# Mutations in a minibinder against GreA

The target is transcription elongation factor GreA from Clostridia.

Target sequence: MNNTLTEENVKKLREELDYRMTVKRAEIAKEKLVAAAHGDRSENAEYKEACANYRENDNRIQYLLTMISTATIIDDKDLDKSMLGINGKARIKFIEDDDEITVTLVTTMDLDPENMLISIESDLGKALSGKKAGDIVEVNAPGENYTVEILEIL

Starting binder sequence: SRIMRILIRDFLNIYLNNGFDPEDFKKKGKKFLKFLKDYLDNDDGDDDEELKELIEKFLKILERA

Structure prediction before any mutation:
């Protein structure tokens, strides 16, 4: 199981962790006090929601601690420019379909299929990682195998 | 097209197999759902039952988040 993050990814997670442990926790505790001070049916539902928000915040804190503590840090500073790696962009051809797209390899935290940012941890991303222009790779994915040629690293 | 199905499957497998950030999933999942609907409405080759099952699993998880 890979938990691969960039240094920038970790920095963002630590910033959220700090916010949630300090500012947000205090805000939600105040919401619980305000909801408890109301004395009607609206107050009961409001209080239950505030308690749920407090638990959700604590669950998120635990998630962030786990992500940071188990991360494998990937660095693009020593990356060979001729090889496709993290934050690398490539034009690829699906050989069986004779059709091509341009993709960017990112960490799972940064994935965005609408903009062709695919995860370096996905079946396609793993197959492309470390490859060079001209390479032909077979991608073995659950339910479907296919072949991709790297036409150009951009 | 088949390429779009491959890409959708690649993305869904990440979310279904532990690439999942719950807070990010609520926001990105809703945007991805619109992309999926647009794809399904415009694609005349809709015979991939396994992909449909993956999409349904994704939608159930999104509703619960």
């Amino acid at each position: 199981m890979n938990n691969t993050l960039t240094e920038e990814n970790v920095k963002k997670l630590r910033e959220e962790l700090d916010y949630r442990m300090t500012v947000k926790r205090a805000e939600i505790a105040k919401e619980k006090l305000v909801a408890a001070a109301h004395g009607d049916r609206s107050e009961n539902a409001e209080y239950k929601e505030a308690c749920a928000n407090y638990r959700e915040n604590d669950n998120r804190i635990q998630y962030l601690l786990t992500m940071i503590s188990t991360a494998t840090i990937i660095d693009d500073k020593d990356l060979d420019k001729s090889m496709l790696g993290i934050n690398g962009k490539a034009r690829i051809k699906f050989i069986e379909d004779d059709d091509e797209i341009t993709v960017t390899l990112v960490t799972t935290m940064d994935l965005d299929p609408e903009n062709m940012l695919i995860s370096i941890e996905s079946d396609l991303g793993k197959a492309l990682s470390g490859k060079k222009a001209g390479d032909i790779v077979e991608v073995n994915a659950p339910g479907e195998n296919y072949t991709v040629e790297i036409l150009e690293i951009l | 097209s088949r390429i779009m199905r491959i890409l959708i499957r690649d993305f869904l497998n990440i979310y279904l197999n532990n690439g999942f950030d719950p807070e990010d999933f609520k926001k990105k999942g809703k945007k991805f759902l619109k992309f999926l609907k647009d794809y399904l409405d415009n694609d005349d080759g809709d015979d991939d039952e396994e992909l449909k099952e993956l999409i349904e699993k994704f939608l159930k998880i999104l509703e619960r988040a």

All structures and effects described here are computed predictions, with no experimental test behind them.

## I6V+D10V+N13K+F35W

Predicted binding improves after I6V+D10V+N13K+F35W, and this design becomes the template for further mutation. In the binder's first helix, Asp10 forms hydrogen bonds but lies near the target's like-charged Asp123, whereas Val10 packs against target Ile118 and Leu124. Val6 preserves the contacts of Ile6, Lys13 hydrogen-bonds to the target's Pro142 backbone, and Trp35 meets target Pro113 where Phe35 met Glu114. Trading repulsion for hydrophobic contact plausibly helps, although no mutation is isolated.

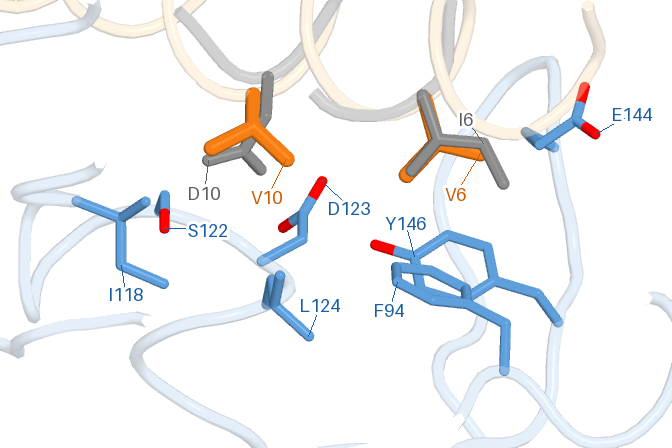
D10V and I6V near target Phe94, Ile118, Asp123 and Leu124, with old side chains gray, new ones orange and target residues blue. Each close-up shows one of several predicted models, with close polar atoms joined by dashes; the description keeps to bonds found in a majority of the models.

## F11I+I14K+Y15H+F32Y

Following F11I+I14K+Y15H+F32Y, the binder is expected to bind far less tightly than the template. The original side chains cover the target surface around Leu111 and Pro113. The variant has no reliable placement, so its contacts are unknown, but added charge and polarity may suit this hydrophobic patch poorly.

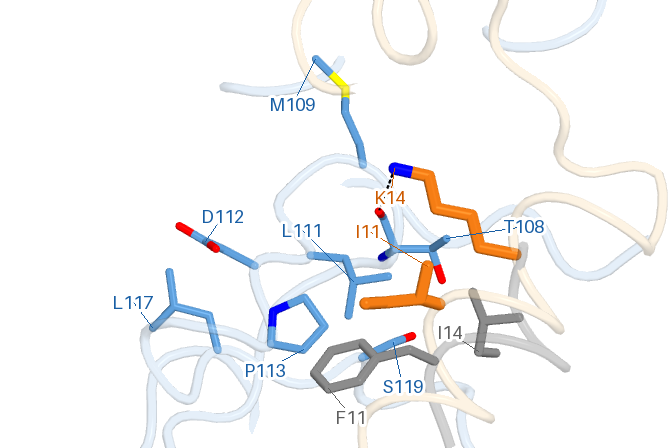
I14K and F11I near target Leu111, Pro113 and Leu117.

## R9L

R9L appears to leave predicted affinity lower. In the first helix, Arg9 rests against target Gly143, while Leu9 touches Glu144 instead. Binder Ile14 and Tyr15 lose some packing as the loop after this helix gains some, leaving no clear explanation. The template is unchanged.

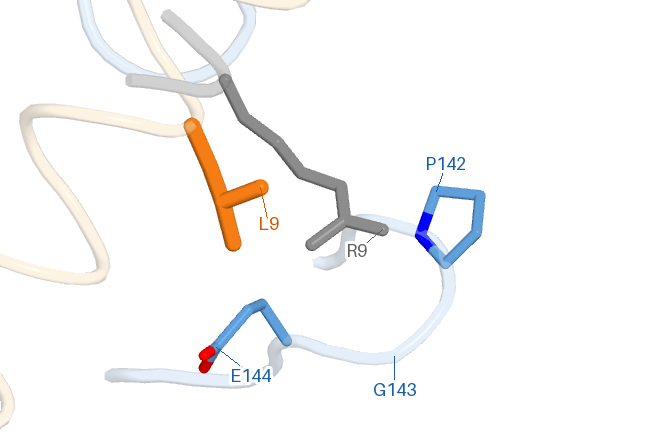
R9L beside target Pro142, Gly143 and Glu144.

## N18P

By the model's reckoning, the N18P variant is a stronger binder, and it becomes the template. Loop residue Asn18 hydrogen-bonds to the backbone of target Asn2, whereas Pro18 makes no lasting contact. Its binder neighbors Asn17, Phe20 and Pro22 gain packing on target Met1, Thr108 and Tyr63, respectively. Proline restricts the backbone and may hold the loop in a favorable shape.

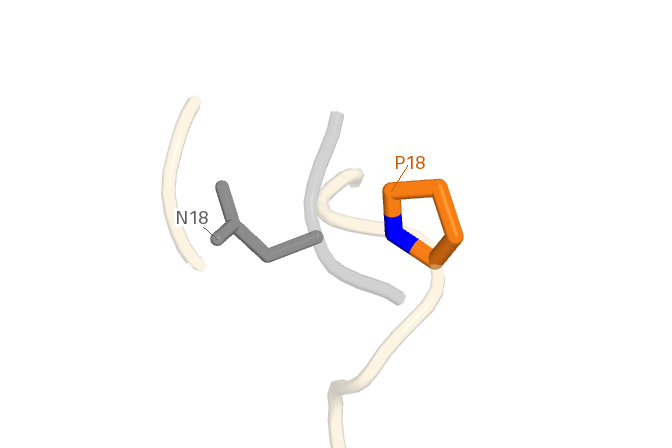
N18P, with the old binder superimposed on the new pose and no target residue close enough to show.

## F20W+E23Q+K28Y+K31D

Modelled binding deteriorates after F20W+E23Q+K28Y+K31D. Trp20 extends the packing of Phe20 from target Thr108 to Met67 and Met109, but Gln23 only grazes target Arg60, against which Glu23 rests. In the second helix, Tyr28 loses the hydrogen bond from Lys28 to the target's Met109 backbone. Asp31 gains contact with target Glu114 while bringing like charges together. These costs may outweigh the added packing, and the mutations are dropped.

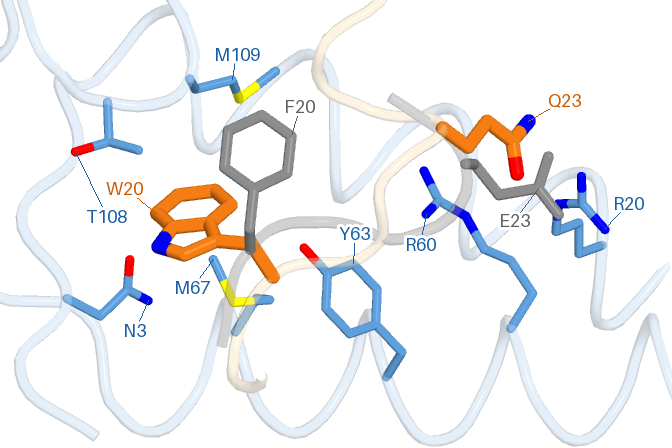
F20W and E23Q near target Arg20, Arg60, Met67, Thr108 and Met109.

## F11M

With F11M, the binder is predicted to hold the target less tightly than the template does. Phe11, in the first helix, spans target Leu111, Asp112, Pro113, Leu117 and Ile118, while Met11 reaches only Pro113 and Ile118. A broad aromatic ring probably fills this site better than a slender, flexible chain.

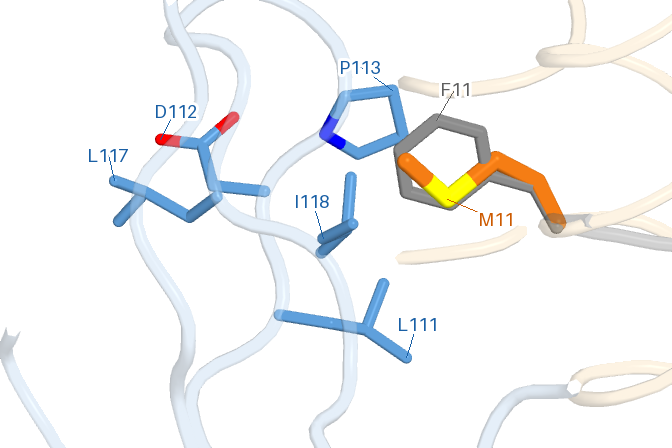
F11M among target Leu111, Pro113, Leu117 and Ile118.

## I14A+E23K+F25L+K34E

It would seem that I14A+E23K+F25L+K34E lowers computed affinity, so the template stands. Ala14 scarcely reaches target Leu111 and Ser119, which Ile14 packs against. Lys23 pairs with target Glu16 but places positive charge beside Arg20 and Arg60. Binder positions 25 and 34 make no persistent contact before or after. Lost packing and repulsion are both plausible causes.

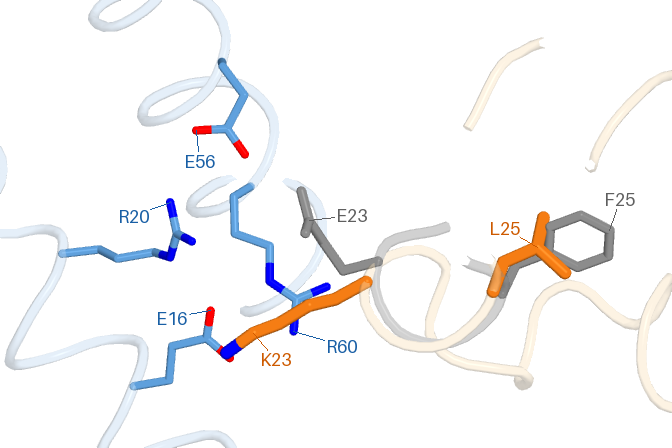
E23K and F25L, with target Glu16, Arg20, Glu56 and Arg60.

## N17Y

The model rates the N17Y variant about as good a binder as the template. Like loop residue Asn17, Tyr17 lies against target Met1, and it adds a hydrogen bond to that residue's backbone. Chain ends are often mobile, which may limit the value of this bond. Asn17 is retained.

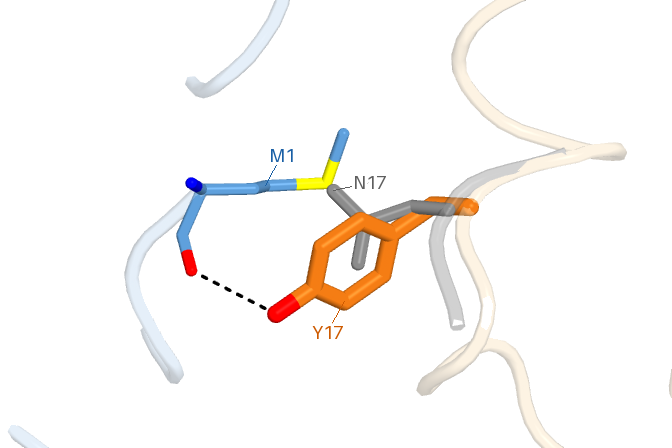
N17Y beside target Met1.

## K28R

Predicted binding worsens after K28R. Lys28, in the second helix, hydrogen-bonds to the target's Met109 backbone, and Arg28 bonds to that of Leu111 as well. Binder Asn17 loses contact with target Met1, but the contacts offer no convincing reason for the decline. Lys28 stays in the template.

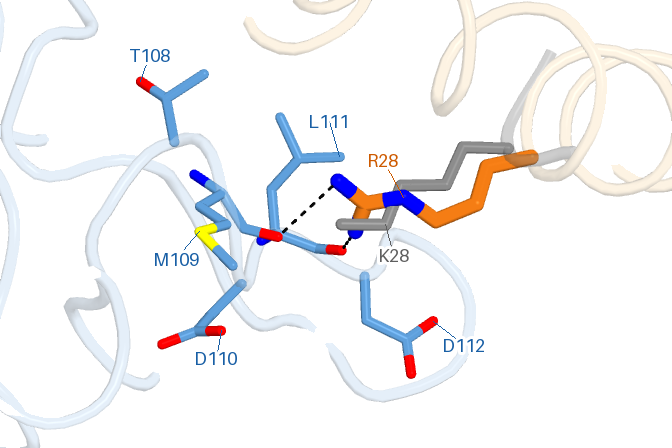
K28R beside target Met109 and Leu111.

## P22L

Following P22L, the binder is expected to bind less tightly than the template. Loop residue Pro22 packs against target Tyr63, whereas Leu22 finds no stable partner. A new salt bridge from binder Asp24 to target Arg60 apparently fails to compensate. Proline may supply both a compact surface for the aromatic ring and a constraint on the loop.

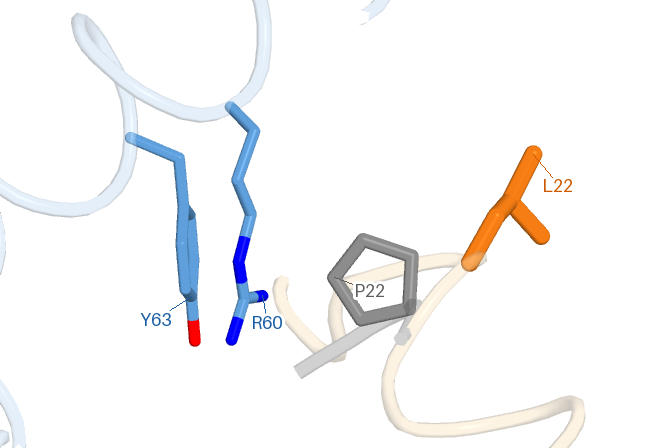
P22L near target Arg60 and Tyr63.

## K31N

K31N seems to leave predicted affinity where it was, and it is not adopted. Neither Lys31 nor Asn31, in the second helix, engages the target consistently. Binder Trp35 loses its contact with target Glu114 at little apparent cost.

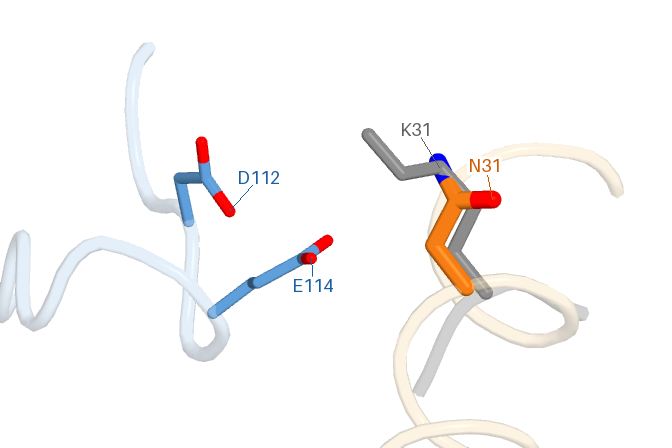
K31N near target Asp112 and Glu114.

## R2Y+E23D+D24Y+E50P

By the model's reckoning, the R2Y+E23D+D24Y+E50P variant is a much weaker binder than the template. Tyr2 packs against target Glu96 and Asp97 but lacks the salt bridge of Arg2 to Asp97 and its hydrogen bond to the Asn145 backbone. Asp23 pairs with target Arg20 and Arg60, though near the like-charged Glu16, and Tyr24 gains packing on target Met109. Pro50 makes no lasting contact and could disrupt the binder's third helix. That disruption and the loss of Arg2 are likely suspects, but cannot be separated.

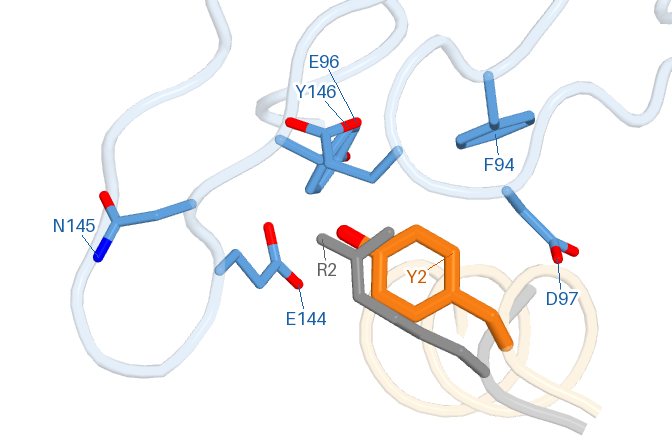
R2Y near target Glu96, Asp97, Glu144 and Asn145.

## I61R

Modelled binding improves after I61R, which is carried into the template. Neither Ile61 nor Arg61, in the third helix, makes sustained contact with the target, and binder Trp35 loses contact with target Glu114. The contacts do not explain the gain, which may arise indirectly through the binder's fold or charge.

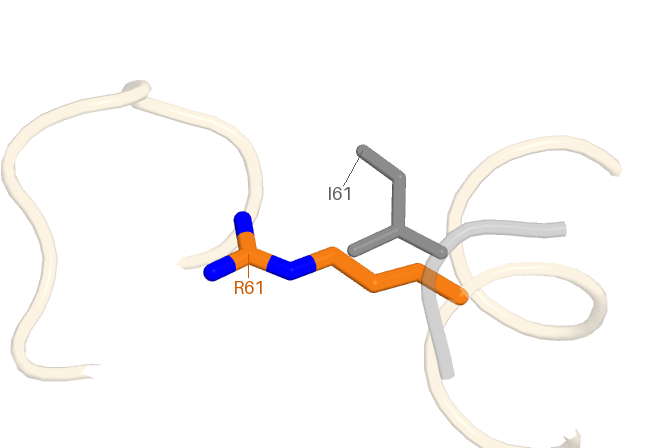
I61R, with no target residue close enough to show.

## L7F+R9H+D21E+E50Q

With L7F+R9H+D21E+E50Q, the binder is predicted to bind less tightly, and the template is kept. Phe7 extends the packing of Leu7 beyond target Ile101 and Met116 to Phe94, Val103, Ile118 and Leu124. However, His9 and Glu21 lose the salt bridges of Arg9 and Asp21 to target Glu144 and Arg60, respectively, while Gln50 has no steady partner. The wider hydrophobic contact may be offset by these losses, or may itself crowd the site.

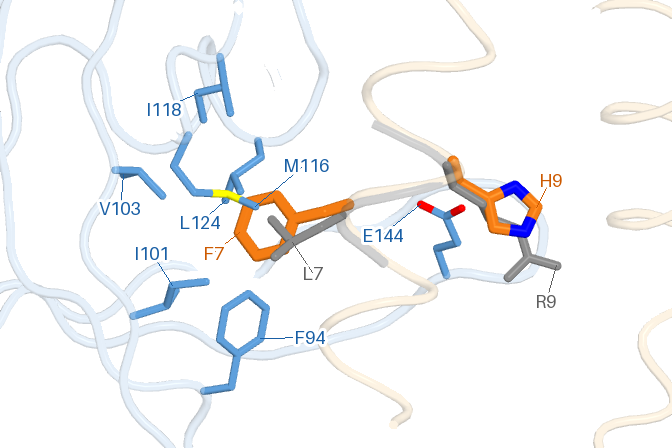
L7F and R9H near target Phe94, Ile101, Met116, Ile118 and Glu144.

## R2K+I3V+F11Y+N17L

R2K+I3V+F11Y+N17L appears to leave computed affinity about level and is not carried forward. Lys2 still touches target Asp97 but loses the salt bridges of Arg2, and Leu17 loses contact with target Met1. Val3 keeps the contacts of Ile3 and adds target Ile101. Tyr11 preserves the aromatic packing and hydrogen-bonds to the target's Leu117 backbone. Gains and losses may cancel.

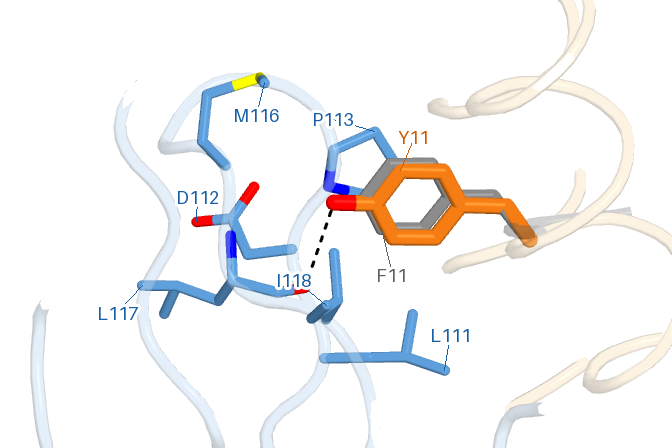
F11Y among target Leu111, Pro113, Leu117 and Ile118.

## R9L

On the template that now carries Pro18 and Arg61, the R9L variant is modelled to bind about as well as its parent. Here Arg9 forms a salt bridge with target Glu144, while Leu9 has no stable contact. Binder Val10 and Phe11 gain packing on target Ile118 and Leu111, perhaps compensating. The earlier decline with R9L therefore seems to depend on context, and Arg9 is retained.

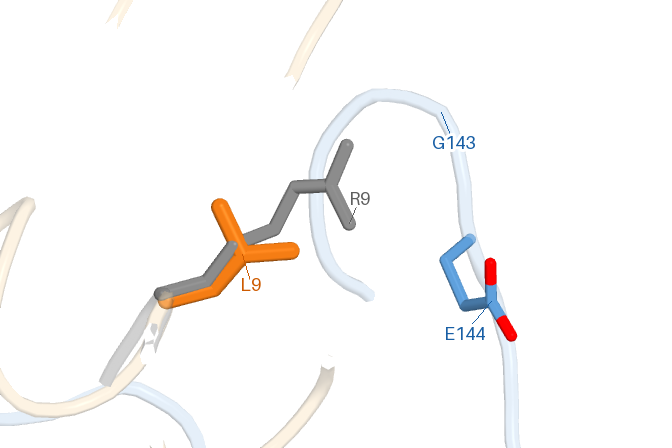
R9L near target Gly143 and Glu144.

## D21E

Predicted binding deteriorates after D21E, so the template keeps Asp21. This loop residue forms a salt bridge with target Arg60 and rests against Tyr63. Glu21 keeps the Tyr63 contacts but has a backbone hydrogen bond to Arg60 in place of the bridge, and binder Pro22 no longer packs on Tyr63. The longer side chain probably fits the loop's geometry less well, which may also have affected the earlier design containing D21E.

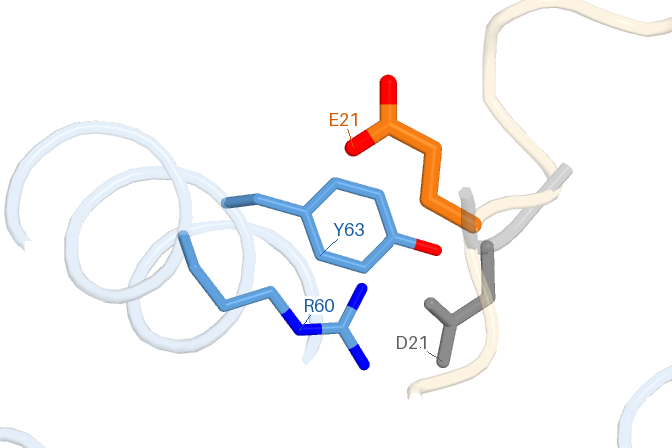
D21E beside target Arg60 and Tyr63.

## K57E

Following K57E, the binder is expected to bind about as tightly as the template. Neither Lys57 nor Glu57, in the third helix, has a steady target partner, which may explain why charge reversal matters little. The mutation is not adopted.

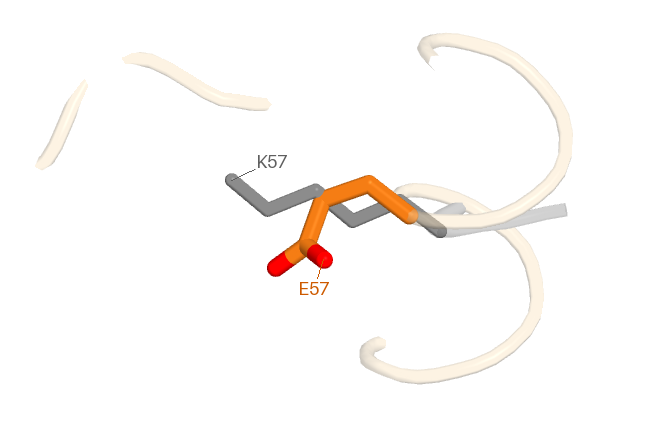
K57E, with no target residue close enough to show.

## Overall best design

The best design carries I6V+D10V+N13K+N18P+F35W+I61R and is predicted to bind far better than the starting binder, with a confidently modelled interface.

Final binder sequence: SRIMRVLIRVFLKIYLNPGFDPEDFKKKGKKFLKWLKDYLDNDDGDDDEELKELIEKFLKRLERA

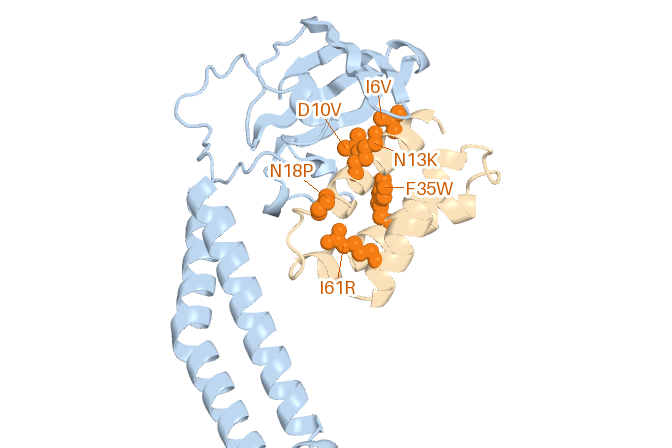
The final complex, with the target pale blue, the binder pale orange and side chains that differ from the start as orange spheres.

## What the predictions favor against GreA

The predictions favor a hydrophobic face on the binder's first helix. Positions 3, 6, 7 and 10 present aliphatic side chains to target Phe94, Ile101, Met116 and Leu124. An aromatic ring at 11, supported by Ile14, Tyr15, Phe32 and Trp35, covers the region around target Leu111 and Pro113. Binder Arg2 complements target Asp97 and Glu144, while Lys13 and Lys28 bond to the target backbone. The binder's loop is best served by prolines at 18 and 22 and the short, acidic Asp21 facing target Arg60 and Tyr63. Arg61 is favored without direct contact.

Changes to avoid are F11M, D21E, P22L and K28R, each predicted to weaken binding alone. Evidence from combined mutations also argues, less firmly, against an acid at 10, a small or charged residue at 14, positive charge at 23 and proline within the third helix. Additional contacts do not by themselves ensure better predicted binding.